# Minibinder mutations against methylated-DNA--protein-cysteine methyltransferase

The target is methylated-DNA--protein-cysteine methyltransferase from an Oscillospiraceae bacterium.

Target sequence: MRQFIHTPIGILELCADQRKLRSVSLVEEIGESISNPILEKALTQLQEYFAQKRKEFELFFLANGTPFQIAVWSKMREIPYGKVVTYGQLAAAIGQPSAVRAVANAVGQNPLLILQPCHRVVASDGLGGFSAGLEAKRTLLHLEGVEISENKAFSEKYLFTFS

Starting binder: MIEEKVVKKLKKIRELVGKDSKEFYKEYNELMEEVKKAGSDTEEDLLEVLEHLRFYEELGVYNANTPVHDAKIIKKEKEEREKAKQ

Folding the sequences together gives this model.
Amino acid sequence: MRQFIHTPIGILELCADQRKLRSVSLVEEIGESISNPILEKALTQLQEYFAQKRKEFELFFLANGTPFQIAVWSKMREIPYGKVVTYGQLAAAIGQPSAVRAVANAVGQNPLLILQPCHRVVASDGLGGFSAGLEAKRTLLHLEGVEISENKAFSEKYLFTFS
Amino acid sequence: MIEEKVVKKLKKIRELVGKDSKEFYKEYNELMEEVKKAGSDTEEDLLEVLEHLRFYEELGVYNANTPVHDAKIIKKEKEEREKAKQ
């Protein structure tokens, strides 16, 4: 089952089965929609997010992945709206402070764009990468009120510290 | 409701992650068995949440808030489904 939404970052495709939301990804074209209650709830909350009416999601989703990927994605979900962390901070937070490259790879393999907020993970010296493209990353961060740092560390006021 | 019990117990078990492996697995295994015994329509989802928490224990991650959040959503969605049947 899938649904589509027009957003400031392009067309999002939401996929779900009967139990959980499975993916949120950018696509080039709207396809055939077959909805369910999970997709309808996700669609509504994403519309509210892009309208700046929602900062937190109340959706059930569990991504499939390796234990390492799941730890990274689950910890990434703790980053608040309007805040960022570095890849190094995220690596330390999962007990793997020397695994920064592996963390960056797992962040880039995120199947649930926005809901698992990979756009909130940045490099120590700038924006870093983004699987959906850097313009989408800038747009999402601007939407959340974050000033972009392209070639230097983000301002301390946007940096989050895991507890 | 098993869902409420899971939410309550996950708050306790989360404090053990990365700190006391013996007590973690004792509480984790007991909760796994309670979920299986209850036979709720949420069983598969609750067991997946517990499996994710076990991955945190294996890696030594602590202060894992996401599994508690997910269990709360599973509980809330079940309550909504039950109301829709009324």

All structures and binding effects here, however plausible, are computed rather than measured.

## Aspartate 45 to phenylalanine

Binder Asp45, in helix 3, forms a salt bridge with target Arg19 and rests against Phe60. On a quick pass, the mutation seems to hurt predicted binding badly. No reliable complex emerges, probably because a bulky, neutral ring cannot pair with arginine. The starting design stays.

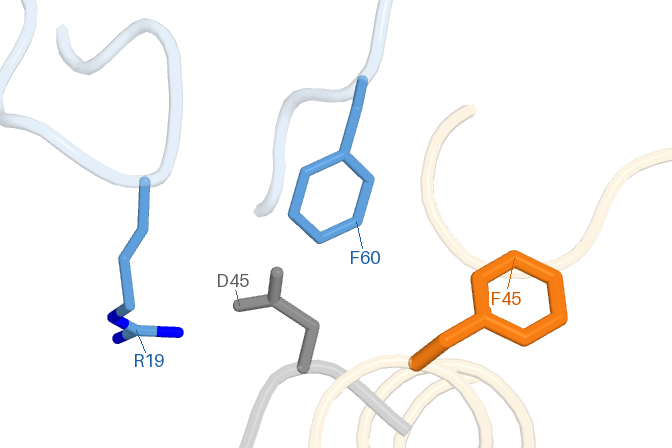
Aspartate 45 (gray) to phenylalanine (orange), overlaid on the earlier pose, with target Arg19 and Phe60 (blue). The close-ups each come from a single predicted structure, whose polar contacts are dashed; only those that persist from model to model count as bonds in the text.

## Isoleucine 74 to alanine

Binder Ile74, in helix 4, lies against target Phe60. Once alanine is in place, the binder is predicted to bind far more loosely than the start. Its position becomes uncertain, suggesting that a methyl group is too small to cover the ring. Ile74 stays.

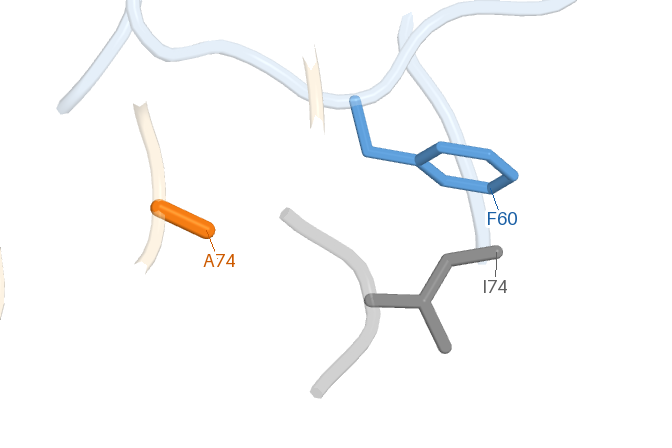
Isoleucine 74 to alanine, overlaid on the earlier pose, with target Phe60.

## Glutamate 48 to glycine

Binder Glu48, in helix 3, pairs with target Lys20 and contacts Leu62. Predicted binding after the mutation is stronger, making this the best design so far. Gly48 only grazes Leu62, while binder Asn65 now nestles against target Glu78. The salt bridge looks dispensable, but the contacts do not clearly explain the gain.

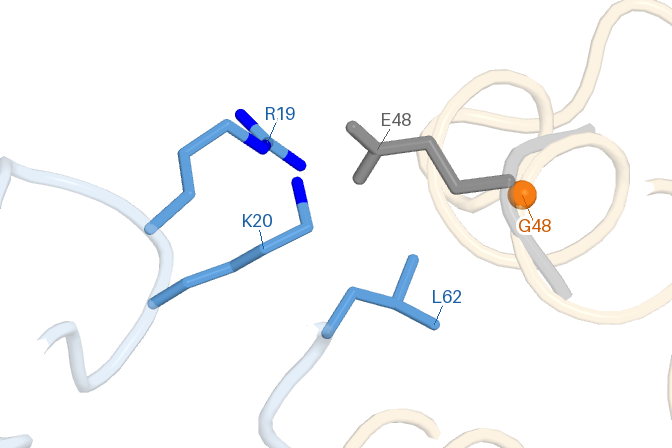
Glutamate 48 to glycine, with target Arg19, Lys20 and Leu62.

## Tyrosine 62 to glutamine

Binder Tyr62, in a loop, hydrogen-bonds through its backbone to target Lys75 and the backbone of Ala93. At first look, glutamine seems to help predicted binding, and it joins Gly48 in the best design so far. The Lys75 bond survives and the Ala93 bond goes. The ring appears unnecessary, though the improvement has no obvious cause.

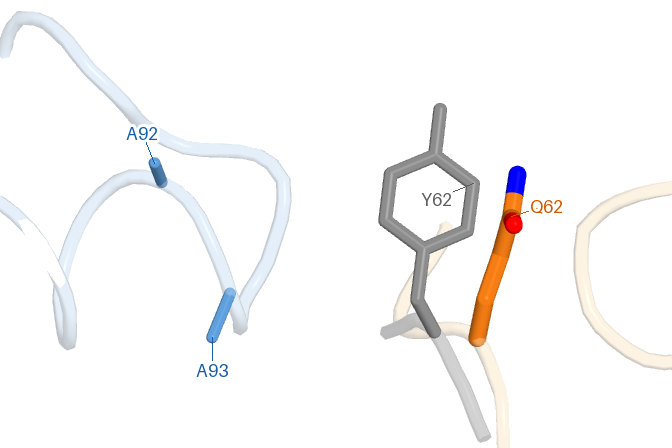
Tyrosine 62 to glutamine, with target Ala92 and Ala93.

## Glutamate 44 to proline

Binder Glu44, in helix 3, forms a salt bridge with target Arg19. With proline adopted, the binder is expected to hold the target much more loosely. No convincing arrangement is found. Losing the charge is a likely cause, and proline may also distort the helix. Glu44 stays.

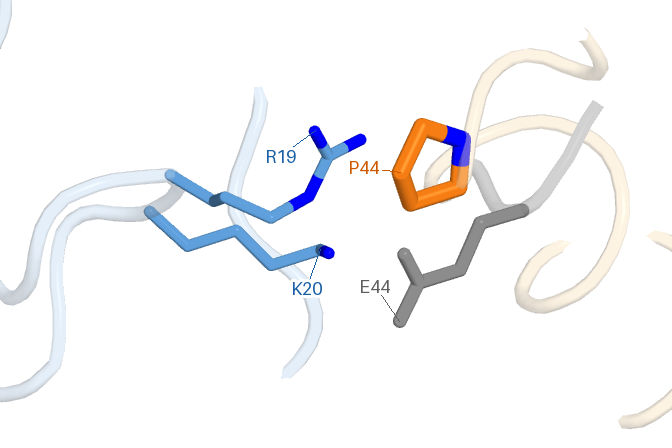
Glutamate 44 to proline, overlaid on the earlier pose, with target Arg19 and Lys20.

## Phenylalanine 55 to serine

Binder Phe55, in helix 3, sits against target Pro67 and Ile70. Modelled binding after the mutation is weaker, so serine is dropped. Ser55 reaches both residues, but a small polar group probably buries them less well. Binder Asp41 and His52 gain hydrogen bonds to target Arg19 and Ala63, while binder Asn63 and Asn65 lose contacts with target Ser163 and Glu78.

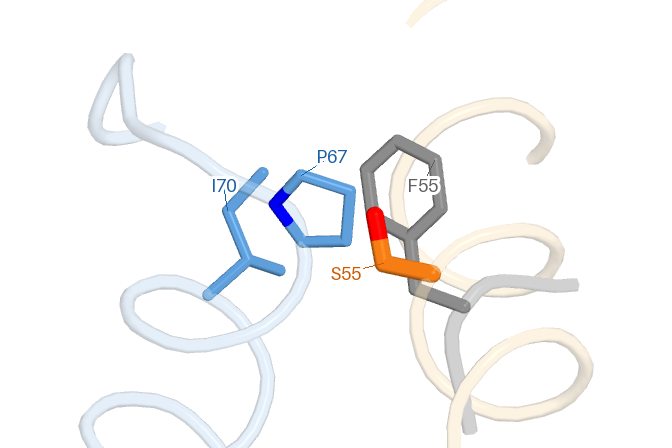
Phenylalanine 55 to serine, with target Pro67 and Ile70.

## Glutamate 77 to serine

Binder Glu77, in helix 4, pairs with target Lys41. A quick check suggests that serine severely hurts predicted binding. The binder has no dependable placement, perhaps because serine lacks both the charge and the reach to engage lysine. Glu77 stays.

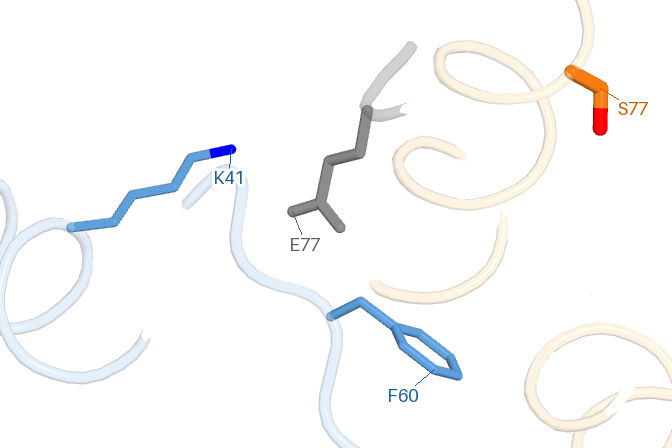
Glutamate 77 to serine, overlaid on the earlier pose, with target Lys41 and Phe60.

## Asparagine 63 to serine

Binder loop residue Asn63 hydrogen-bonds through its backbone to target Lys75, and both touches Ser163 and bonds to its backbone. Once serine takes over, the binder is predicted to bind far more loosely. The complex is unresolved; asparagine may help shape this loop. The variant is set aside.

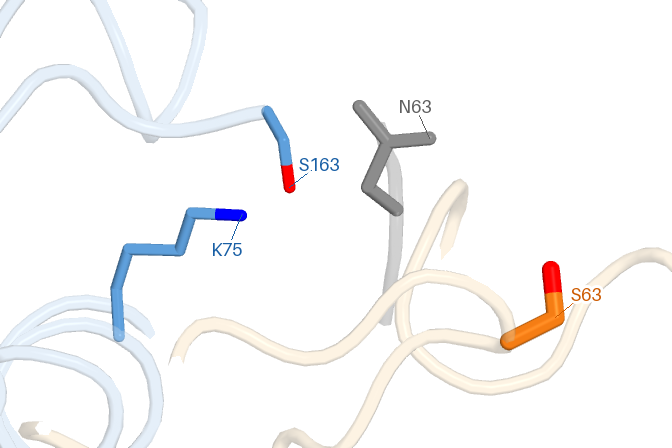
Asparagine 63 to serine, overlaid on the earlier pose, with target Lys75 and Ser163.

## Glutamate 44 to isoleucine, asparagine 65 to glutamate, glutamate 77 to aspartate

Binder Glu44 and Glu77 pair with target Arg19 and Lys41, while Asn65, in helix 4, touches and hydrogen-bonds to target Glu78. Computed binding after these mutations is far weaker, and none is kept. No trustworthy complex forms. Ile44 removes a charge, Glu65 could repel Glu78, and Asp77 shortens the reach, but their effects cannot be separated.

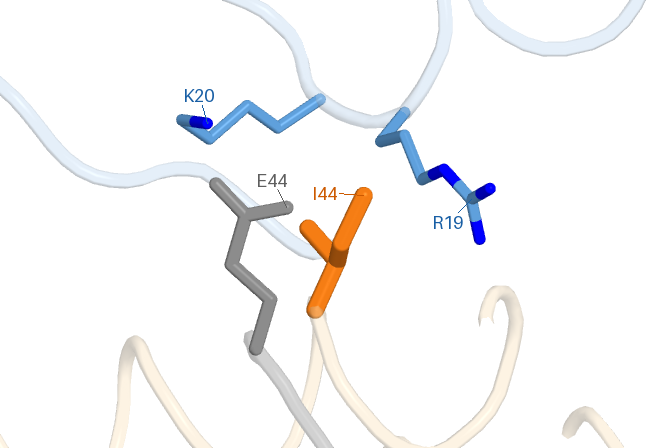
Glutamate 44 to isoleucine, with target Arg19 and Lys20.

## Aspartate 45 to tryptophan

In the best design so far, binder Asp45 pairs with both target Arg19 and Lys20 and contacts Phe60. On a quick pass, tryptophan seems very harmful to predicted binding. The docking is uncertain, as with phenylalanine, suggesting that aromatic bulk cannot replace a compact acid here. Asp45 stays.

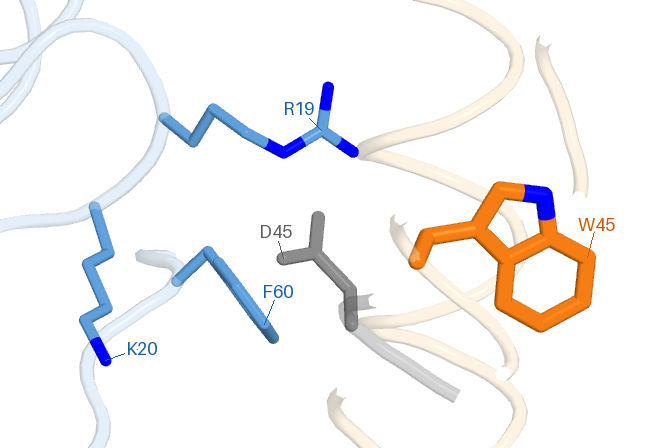
Aspartate 45 to tryptophan, with target Arg19, Lys20 and Phe60.

## Aspartate 45 to asparagine, tyrosine 56 to phenylalanine, lysine 76 to arginine

Binder Asp45 pairs with target Arg19 and Lys20, and Lys76, in helix 4, with target Glu58. Binder Tyr56, in helix 3, contacts target Ala71 and Ser74 and hydrogen-bonds to the Lys75 backbone. With all three mutations in place, the binder is expected to bind much more loosely. No credible placement appears. Neutralizing Asp45 is a plausible cause, though not an isolated one. The variant is discarded.

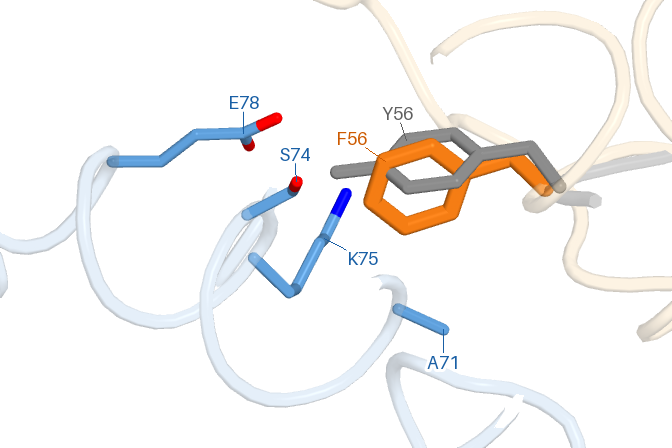
Tyrosine 56 to phenylalanine, overlaid on the earlier pose, with target Ala71, Ser74, Lys75 and Glu78.

## Leucine 59 to asparagine

Binder Leu59, in helix 3, leans on target Phe68 and Gln96. Predicted binding after the mutation is far weaker, so leucine stays. Asn59 merely brushes target Pro67, Ala71 and Ile94 through Gln96; a polar amide probably suits this largely nonpolar patch poorly. Elsewhere, binder Tyr56 loses its contacts with target Ala71 and Lys75. Target Arg19 trades binder Glu44 for Asp41 and ends up near the like-charged binder Arg81.

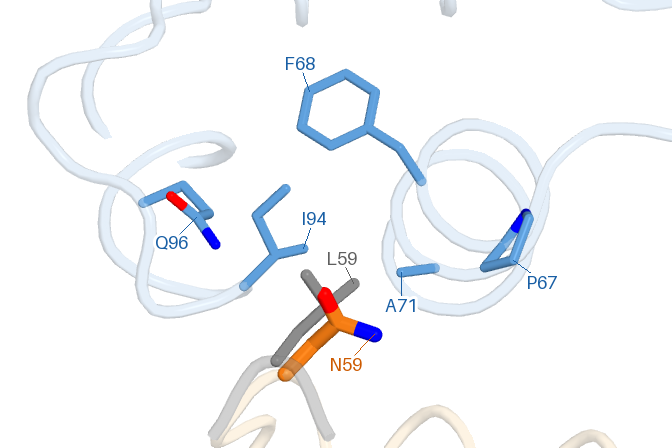
Leucine 59 to asparagine, with target Pro67, Phe68, Ala71, Ile94 and Gln96.

## Histidine 52 to valine

Binder His52, in helix 3, lies against target Leu62 and Ile70. At first look, valine seems to hurt predicted binding greatly. The binder cannot be placed reliably, possibly because a short, branched side chain cannot span both residues. His52 stays.

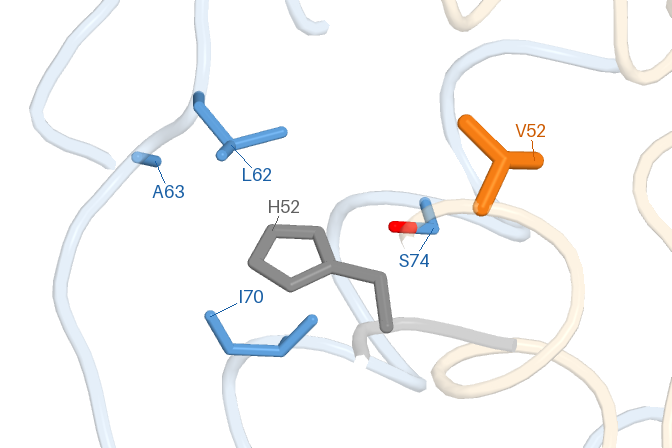
Histidine 52 to valine, overlaid on the earlier pose, with target Leu62, Ala63, Ile70 and Ser74.

## Valine 49 to isoleucine, phenylalanine 55 to methionine, tyrosine 56 to phenylalanine

In binder helix 3, Val49 touches target Phe60, Phe55 covers Pro67 and Ile70, and Tyr56 meets Ala71, Ser74 and the Lys75 backbone. Once this variant is adopted, the binder is predicted to bind more tightly, making it the best design so far.

Ile49 and Met55 keep the same partners, while Phe56 loses the Lys75 hydrogen bond and adds Ile70. Binder Leu59 gains target Pro67, and the Asp41 and His52 hydrogen bonds seen with Ser55 return. Binder Asn63 loses target Ser163, and binder Thr66 loses its hydrogen bond to target Ser74. A better nonpolar fit may explain the gain, but no single mutation can be credited.

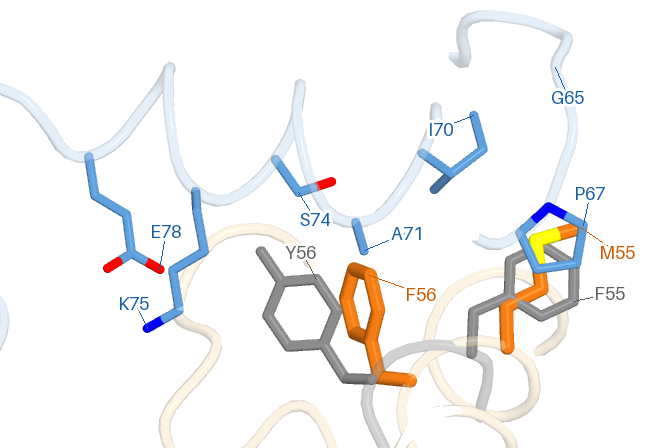
Tyrosine 56 to phenylalanine and phenylalanine 55 to methionine, with target Gly65, Pro67, Ile70, Ala71, Ser74, Lys75 and Glu78.

## Aspartate 45 to glutamate, phenylalanine 56 to alanine, asparagine 63 to tyrosine

Binder Asp45 engages target Arg19, Lys20 and Phe60; binder Phe56 covers target Ile70, Ala71 and Ser74; and the binder's Asn63 backbone bonds to target Lys75. Modelled binding after these mutations is far weaker, and none is kept. No well-defined complex results. A longer acid, a missing ring or a bulkier loop residue could each contribute.

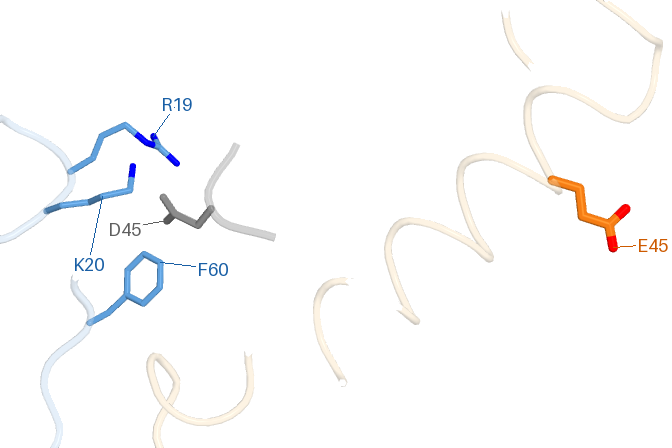
Aspartate 45 to glutamate, overlaid on the earlier pose, with target Arg19, Lys20 and Phe60.

## The best design and what the target wants

The best design overall carries Gly48, Ile49, Met55, Phe56 and Gln62. It is predicted to bind far better than the start, through a confidently modelled interface.

Final binder: MIEEKVVKKLKKIRELVGKDSKEFYKEYNELMEEVKKAGSDTEEDLLGILEHLRMFEELGVQNANTPVHDAKIIKKEKEEREKAKQ

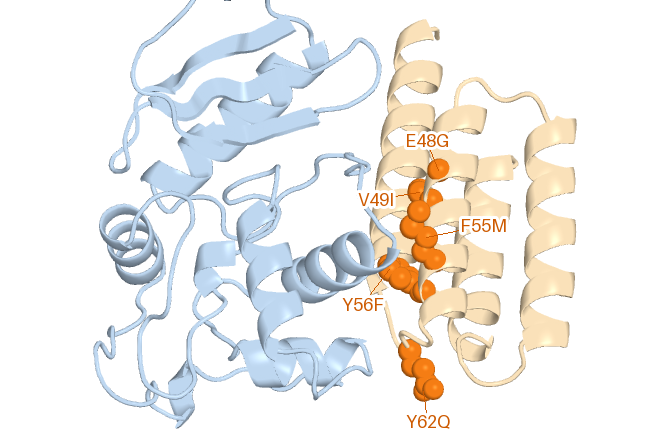
The final complex, with the target pale blue, the binder pale orange and side chains that differ from the start as orange spheres.

The predictions favor substantial nonpolar side chains over two target patches. Binder Ile49, Ile73 and Ile74 cover target Phe60, while binder Met55, Phe56 and Leu59 cover the surface around target Pro67, Ile70 and Ala71. Binder His52 spans target Leu62 and Ile70.

Around these patches, they favor acids facing the target's basic residues: binder Glu44 and Asp45 at Arg19, Asp45 also at Lys20, and Glu77 at Lys41. Binder Asp70 and Lys76 pair with target Arg77 and Glu58, though neither is tested alone. The binder loop holds target Lys75 through its backbone, with glutamine preferred to tyrosine at 62 and asparagine to serine at 63.

The predictions argue against neutral replacements at binder positions 44, 45 and 77, shrinking 52 or 74, and small polar residues at 55 or 59. Not every polar contact needs keeping, since the best design does without both the Glu48 salt bridge and the Tyr56 hydroxyl.